The starting design was an 80-residue minibinder modelled against a PurE domain-containing protein.

Target sequence: MIDEKFKQIIQSKTGCAVVLAGSDSDRAHVDRIVASLKAFDIPHRVRICSAHKQPVELMNLIEEYNAIGGSVAFIAVASGTDALSGILSFHALGPVISCPPDGPNESCLTNPPGSSNAYIERPENVGKFIAQIYAGINPTFRRHLEQIKAQKLHKLRKTDADLRAKSKGT

Starting binder sequence: HDDDAEVDLSREEALEILREFDMPPPPPEMSQRDKKITFRVFRQILEHLGAGGVMPRAQAAALRRFVSELEAEDEAAAAQ

Predicted starting complex, target first:
């Protein structure tokens, strides 16, 4: 059951994410993905549903999100040869990104025709990708992308300056 | 090359392989709607396993046909 607040966010078309894990055993990996989403102020929910063990529940879940008629991206978290990303990307109207907990795991790269998705190895990079998808319509995401880039460049320049000063003196 | 070979599986062999991949036939009491969803998802999983090289493509294709035969049998039984 999708809560009313999250339905409104999807309907606003400003960008949000659902992290869908095939198992509860991947919690630490999911937490790293969630942290990356929070870093960009991306609204999100975490769901657990196995394609192999819960095929009916998975289809019902996908149909519920599709029926809302807004903007939502999915992060598929399944290890091994779980077909979660393939089923999800075939039926979902939103984009699907695989971020498997047993990386490198390239199983999504062989999804059959009619399915799609993207693969992100590092959970820490998921939030940036989702923010990039929606930055054209969400100025908060655009500002976060600019700020994080500027902070990274500043740190690199400071480290370089510190190393050069250390080499020239004490 | 071996991916194009024809595979002939007995019913028992096909069921055993499906159970090993966590795809047991749906129970008889499941609704017709839910059985159709289950059979569709199982065929999609088998297509993925064959495309990804987890099993030979010919074996995945044979199992997909078997799943379709199970669905047809179930539909025929429900019509009586």
């Amino acid at each position: 059951m999708i809560d009313e607040k999250f339905k409104q966010i999807i309907q606003s078309k400003t960008g949000c994410a659902v992290v869908l894990a095939g198992s509860d055993s991947d919690r630490a990996h999911v937490d790293r993905i969630v942290a990356s989403l929070k870093a960009f102020d991306i609204p999100h929910r975490v769901r657990i549903c196995s394609a192999h063990k819960q095929p009916v529940e998975l289809m019902n879940l996908i149909e519920e999100y599709n029926a809302i008629g807004g903007s939502v991206a999915f992060i598929a978290v399944a290890s091994g040869t779980d077909a979660l990303s393939g089923i999800l990307s075939f039926h979902a109207l939103g984009p699907v990104i695989s971020c498997p907990p047993d990386g490198p795991n390239e199983s999504c790269l062989t999804n059959p025709p009619g399915s799609s998705n993207a693969y992100i190895e590092r959970p820490e990079n998921v939030g940036k990708f989702i923010a990039q998808i929606y930055a054209g319509i969400n100025p908060t995401f655009r500002r976060h992308l600019e700020q994080i880039k500027a902070q990274k460049l500043h740190k690199l320049r400071k480290t370089d300056a510190d190393l050069r000063a250390k080499s020239k003196g004490t | 090359h071996d991916d194009d070979a024809e595979v002939d599986l007995s019913r028992e062999e096909a069921l055993e392989i499906l159970r090993e991949f966590d795809m047991p036939p749906p129970p008889p009491e499941m609704s017709q709607r839910d059985k159709k969803i289950t059979f569709r998802v199982f065929r999609q999983i088998l297509e993925h396993l064959g495309a990804g090289g987890v099993m030979p493509r010919a074996q995945a294709a044979a199992l997909r046909r078997f799943v379709s035969e199970l669905e047809a049998e179930d539909e025929a039984a429900a019509a009586q």

The binder's second helix made most of the contacts, running from the target's Pro55, Val56 and Met59 across Ala83 and Ile87 to the loop carrying Asn111 and Pro112. Binder Phe21 and Asp22 met the target's His52 and Lys53. All structures and effects on binding were computed, not measured. Each step made substitutions in the parent, the best binder up to that point.

## Step 1: Positions 44, 47, 48 and 54

Q44F, E47Y, H48T and V54S replaced residues touching the target's Ile87 and His91 (Gln44), Pro112 (Glu47), Ala83, Asn111 and Pro112 (His48), and Thr81 (Val54). Together they yielded a looser predicted binder. No reliable pose emerged, perhaps because the hydrogen bonds from Gln44 and His48 were removed together.

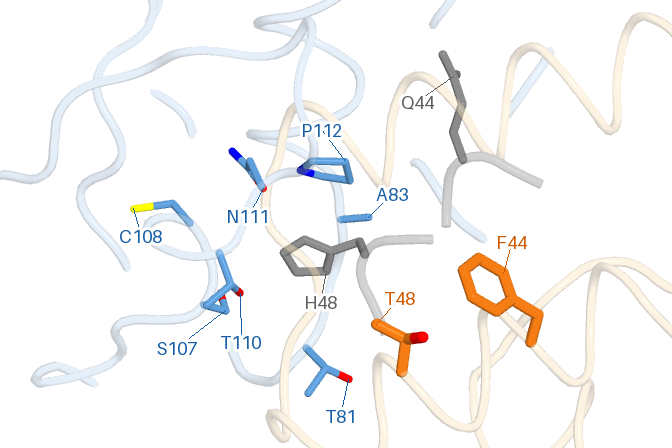
H48T and Q44F overlaid on the parent's pose near target Ala83, Asn111 and Pro112, with old side chains gray, new ones orange and target residues blue. In every panel, a dashed line is a polar contact in that particular model; only those that persist from model to model count as bonds in the text.

## Step 2: Positions 45 and 47

I45M and E47P altered Ile45, which lay against target His52 and Ala83, and Glu47, against target Pro112. The modelled interaction was weakened, and the placement became uncertain. Proline lacks an amide hydrogen and may have disrupted the helix.

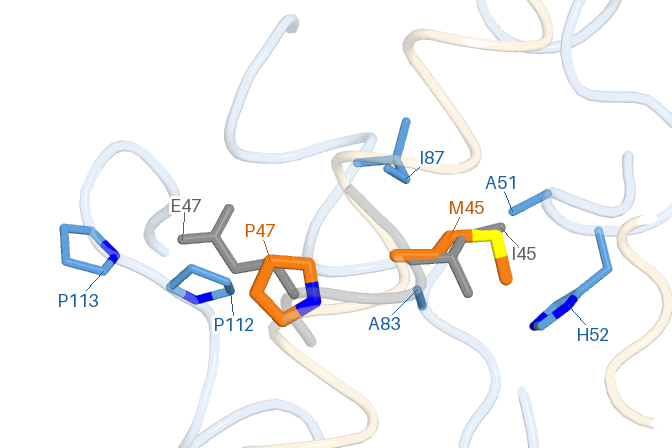
I45M and E47P overlaid on the parent's pose near target His52, Ala83 and Pro112.

## Step 3: Position 51

A51M enlarged a binder residue that only grazed target Thr110. Relative to the parent, it made the predicted interaction weaker. The variant could not be placed with confidence, suggesting little room for a long side chain here.

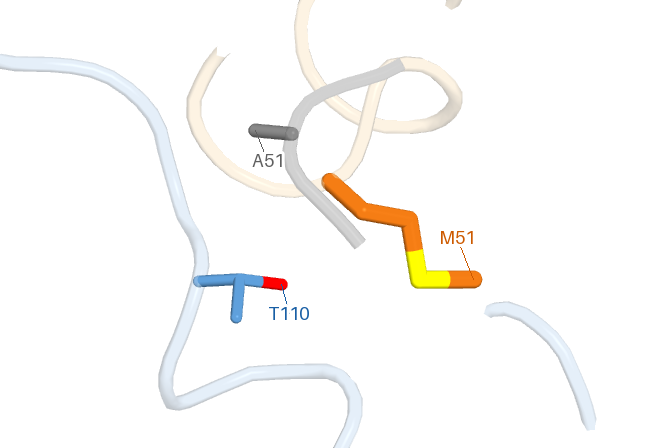
A51M beside target Thr110.

## Step 4: Positions 45 and 54

I45K and V54Q made two hydrophobic residues polar: Ile45, against target His52 and Ala83, and Val54, against target Thr81. The computed outcome was a loss, with no dependable pose. Burying lysine's charge was one plausible cost.

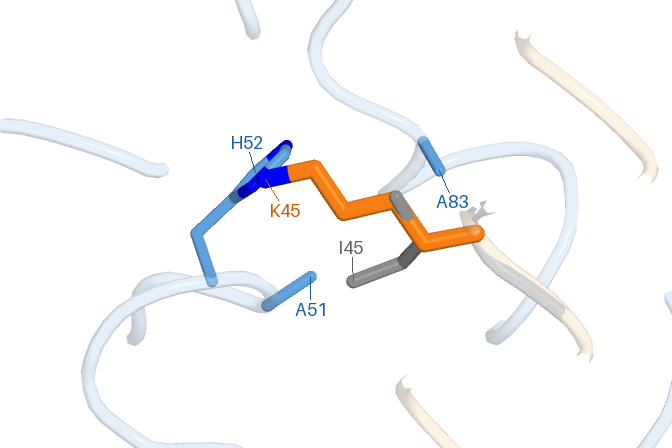
I45K overlaid on the parent's pose near target Ala51, His52 and Ala83.

## Step 5: Positions 44 and 48

Q44L and H48Y replaced the hydrogen-bond partners of target His91 and Asn111, respectively. Adding them was expected to make binding weaker. The pose was unresolved; leucine cannot bond to His91 as glutamine did, although neither substitution was tested alone.

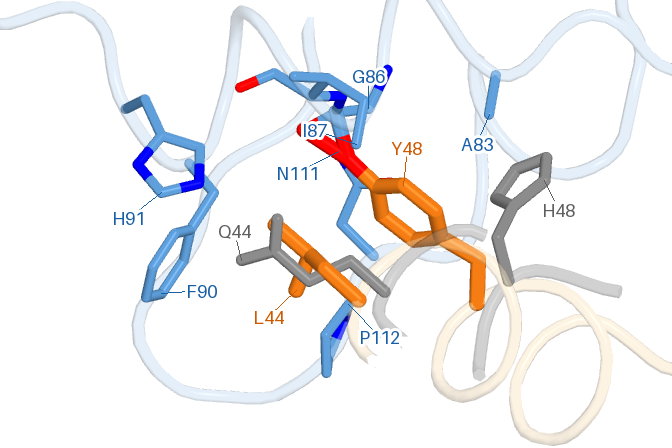
H48Y and Q44L near target Ile87, His91, Asn111 and Pro112.

## Step 6: Positions 22, 33 and 37

D22Y, R33L and I37D changed the salt-bridge partners of target Lys53 (Asp22) and Glu63 (Arg33), and a residue resting on target Val56 and Met59 (Ile37). They gave a looser predicted binder with no trustworthy placement. Losing both ion pairs while charging a hydrophobic contact probably explained this.

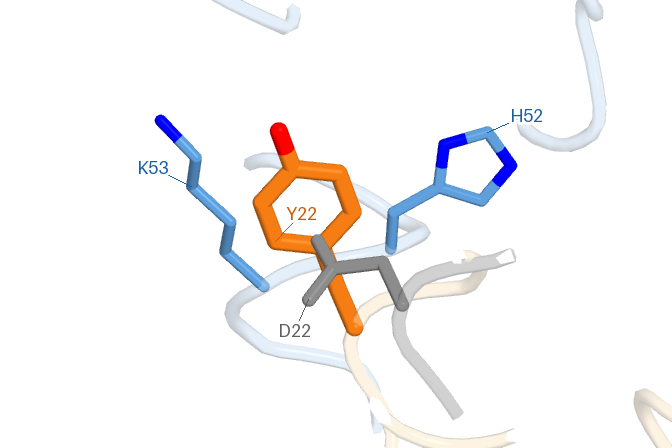
D22Y beside target His52 and Lys53.

## Step 7: Position 21

F21K replaced a residue that hydrogen-bonded to target His52 through its backbone. The modelled interaction was strengthened, and the variant became the parent. Lys21 made the same bond, so the contacts did not explain the gain.

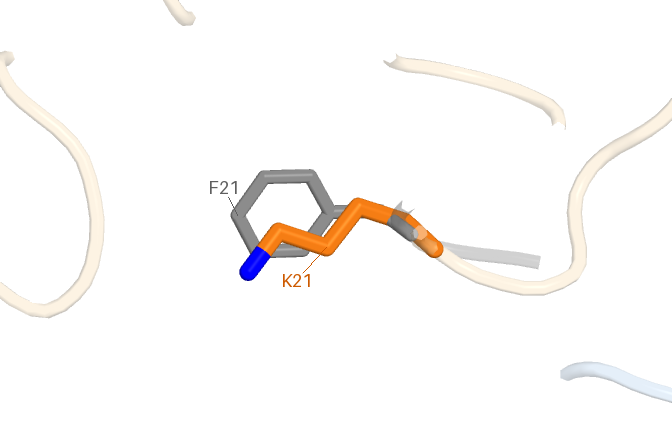
F21K, with no target residue close enough to be drawn.

## Step 8: Positions 22, 44 and 49

D22N, Q44K and L49Q altered the partners of target Lys53, of Ile87 and His91, and of Thr81, respectively. They made the predicted interaction much weaker than the parent's. No convincing pose remained, possibly because a salt bridge, a neutral hydrogen-bond partner and a hydrophobic contact changed at once.

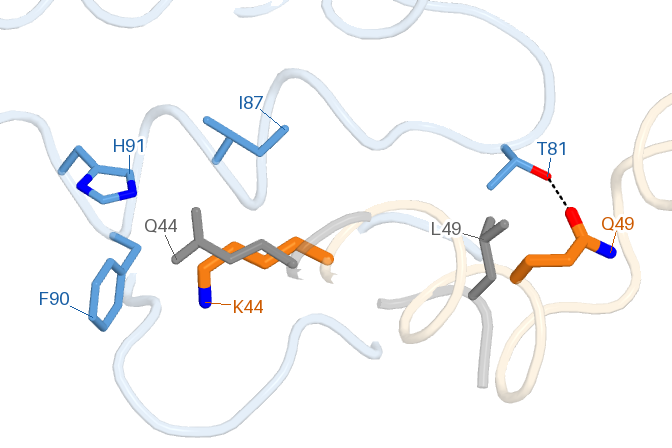
Q44K and L49Q near target Thr81, Ile87 and His91.

## Step 9: Positions 5, 38, 48 and 52

A5E, T38I, H48F and G52A came together. Ala5 had no persistent contact, Thr38 lay on target Pro55, His48 on target Ala83, Asn111 and Pro112, and Gly52 brushed target Thr110. The computed outcome was a gain, and all four were carried forward.

Ile38 now reached target Val56 as well, while Phe48 gave up Asn111 but added Gly86 and Ile87. Ala52 lightly touched target Ser107 and Thr110, and Glu5 stayed clear. Broader nonpolar packing was the likely benefit, though no single substitution could be credited.

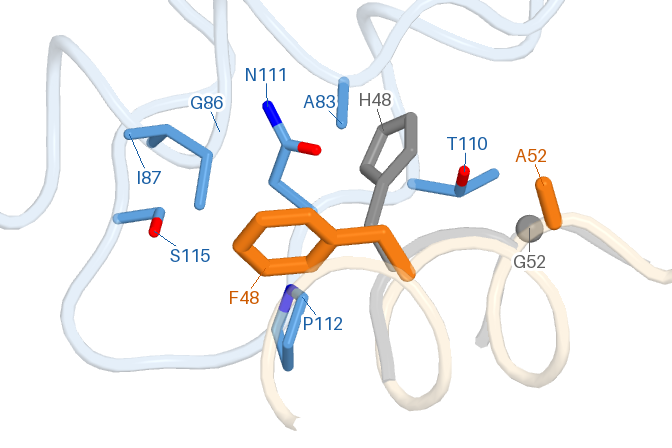
H48F and G52A near target Ala83, Gly86, Ile87, Thr110 and Pro112.

## Step 10: Positions 21, 40 and 41

K21Y and R40K changed residues that skimmed the target, at His52 and at Met59 and His91, while V41E replaced one seated on target Pro55 and Met59. Binding was expected to be much weaker, and the pose was indeterminate. A carboxylate on that hydrophobic patch was the likeliest cause.

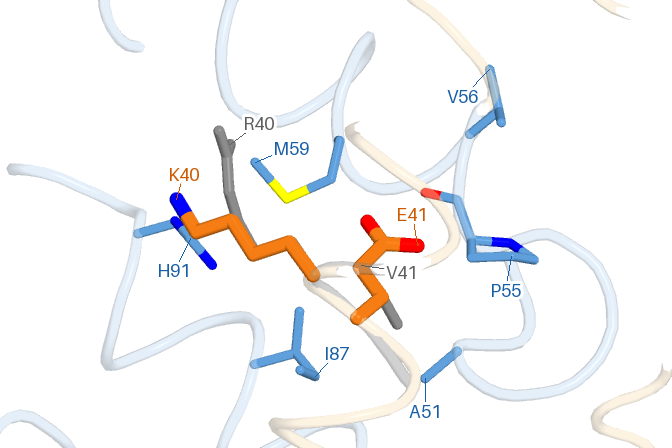
V41E and R40K overlaid on the parent's pose near target Pro55, Met59 and His91.

## Step 11: Positions 21 and 48

K21H and F48Y replaced Lys21, by then only just touching target His52, and Phe48, set against target Ala83, Gly86, Ile87 and Pro112. They yielded a tighter predicted binder, which became the parent.

His21 made the backbone hydrogen bond to target His52, and Tyr48 kept the ring's packing while bonding to target Ser115. Either could have helped. Tyrosine's acceptability here also pointed toward Q44L as the problem in step 5, although the parents differed.

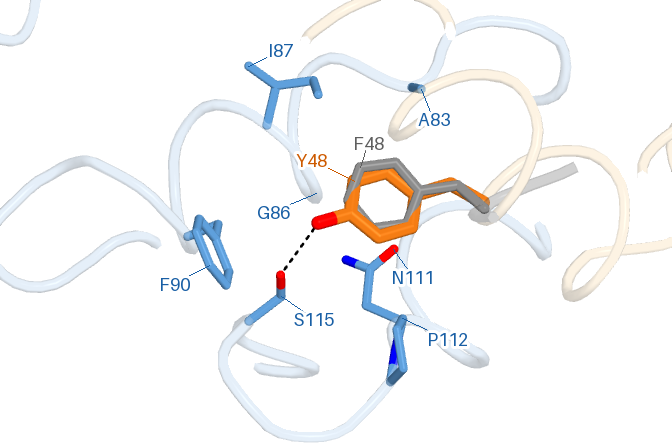
F48Y near target Ala83, Ile87, Pro112 and Ser115.

## Step 12: Positions 23, 33 and 47

M23R, R33H and E47Q changed Met23, at the fringe of target His52; Arg33, bonded to target Asn60 and Glu63; and Glu47, against target Pro112. The modelled interaction was greatly weakened, leaving no credible pose. Histidine, shorter and mostly neutral, probably could not sustain arginine's salt bridge.

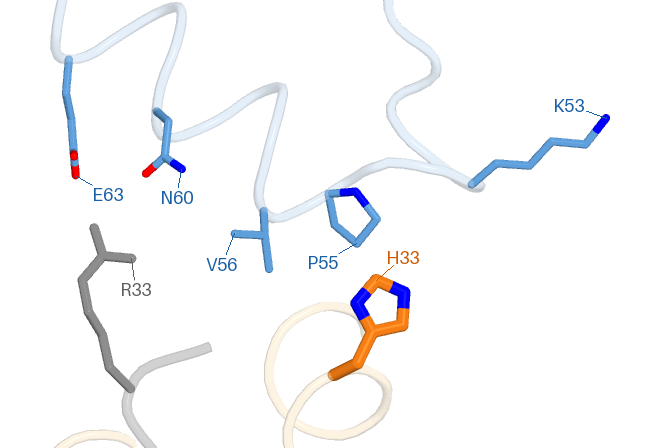
R33H overlaid on the parent's pose near target Asn60 and Glu63.

## Step 13: Positions 33, 38, 45 and 47

R33V, I38R, I45L and E47M altered contacts with the target's Asn60 and Glu63 (Arg33), Pro55 and Val56 (Ile38), His52, Ala83 and Ile87 (Ile45), and Pro112 (Glu47). They made the predicted interaction far weaker, and no placement was secure. Removing charge from a polar site while adding it to a nonpolar one plausibly contributed.

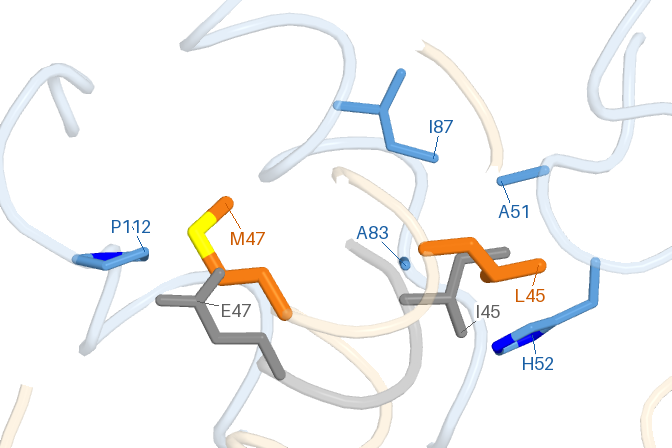
I45L and E47M near target His52, Ala83, Ile87 and Pro112.

## Step 14: Positions 24, 28 and 48

P24N and P28D replaced loop prolines with no lasting target contact, and Y48F removed the hydroxyl bonded to target Ser115. The computed outcome was a gain, and all three were kept.

Phe48 retained the ring's packing, and neither new loop residue engaged the target. The contacts left the gain unexplained, but suggested that the Ser115 bond was dispensable.

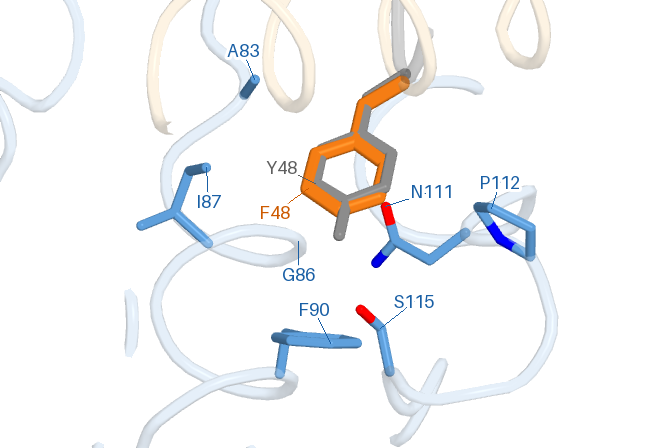
Y48F near target Ala83, Ile87, Pro112 and Ser115.

## Step 15: Positions 48 and 52

F48N and A52K replaced the ring on target Ala83, Gly86, Ile87 and Pro112, and an alanine that touched target Ser107 and made a backbone hydrogen bond to Thr110. Adding them was expected to make binding much weaker.

Both new residues bonded to the backbone of target Thr81, and Lys52 still touched Ser107. Binder Leu49 gained contact with Thr81, while Ile38 lost target Pro55. The new polar bonds apparently could not compensate for the lost packing.

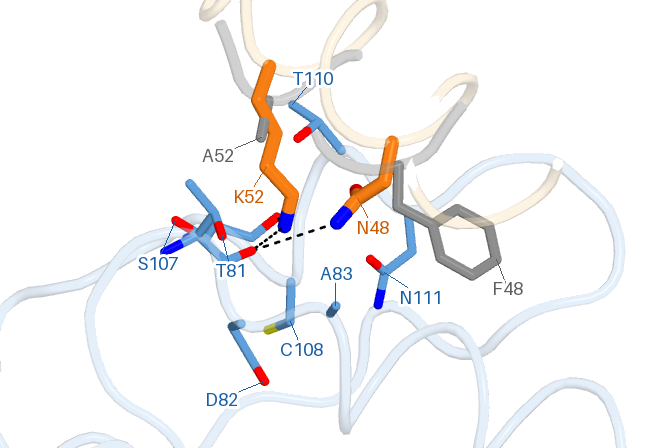
F48N and A52K near target Thr81, Ala83, Ser107 and Thr110.

## What the predictions favored

The best design came from step 14 and carried A5E, F21H, P24N, P28D, T38I, H48F and G52A. Its modelled interface was confident, and its predicted binding far better than at the start.

Final binder sequence: HDDDEEVDLSREEALEILREHDMNPPPDEMSQRDKKIIFRVFRQILEFLGAAGVMPRAQAAALRRFVSELEAEDEAAAAQ

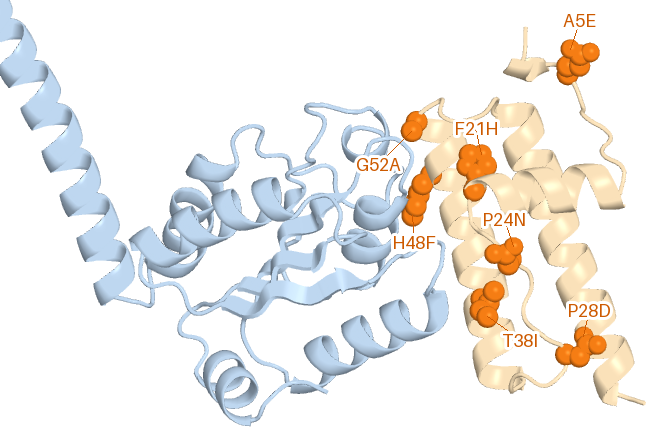
The final complex, with the target pale blue, the binder pale orange and side chains differing from the start as orange spheres.

The predictions favored a hydrophobic face on the second helix: Ile37, Ile38 and Val41 over the target's Pro55, Val56 and Met59, and Ile45 against its Ala51, His52, Ala83 and Ile87. Position 48 suited phenylalanine or tyrosine, covering target Ala83, Gly86, Ile87 and Pro112. Small residues suited binder positions 51 and 52, with Val54 resting on target Thr81.

Around this face, the favored designs kept Arg33 for target Asn60 and Glu63, Gln44 for target His91, Asp22 beside target Lys53, and a backbone hydrogen bond from position 21 to target His52. Although most substitutions were tested only in groups, the predictions argued against charge on the hydrophobic face, proline within the helix, bulk at position 51 and the loss of these polar partners.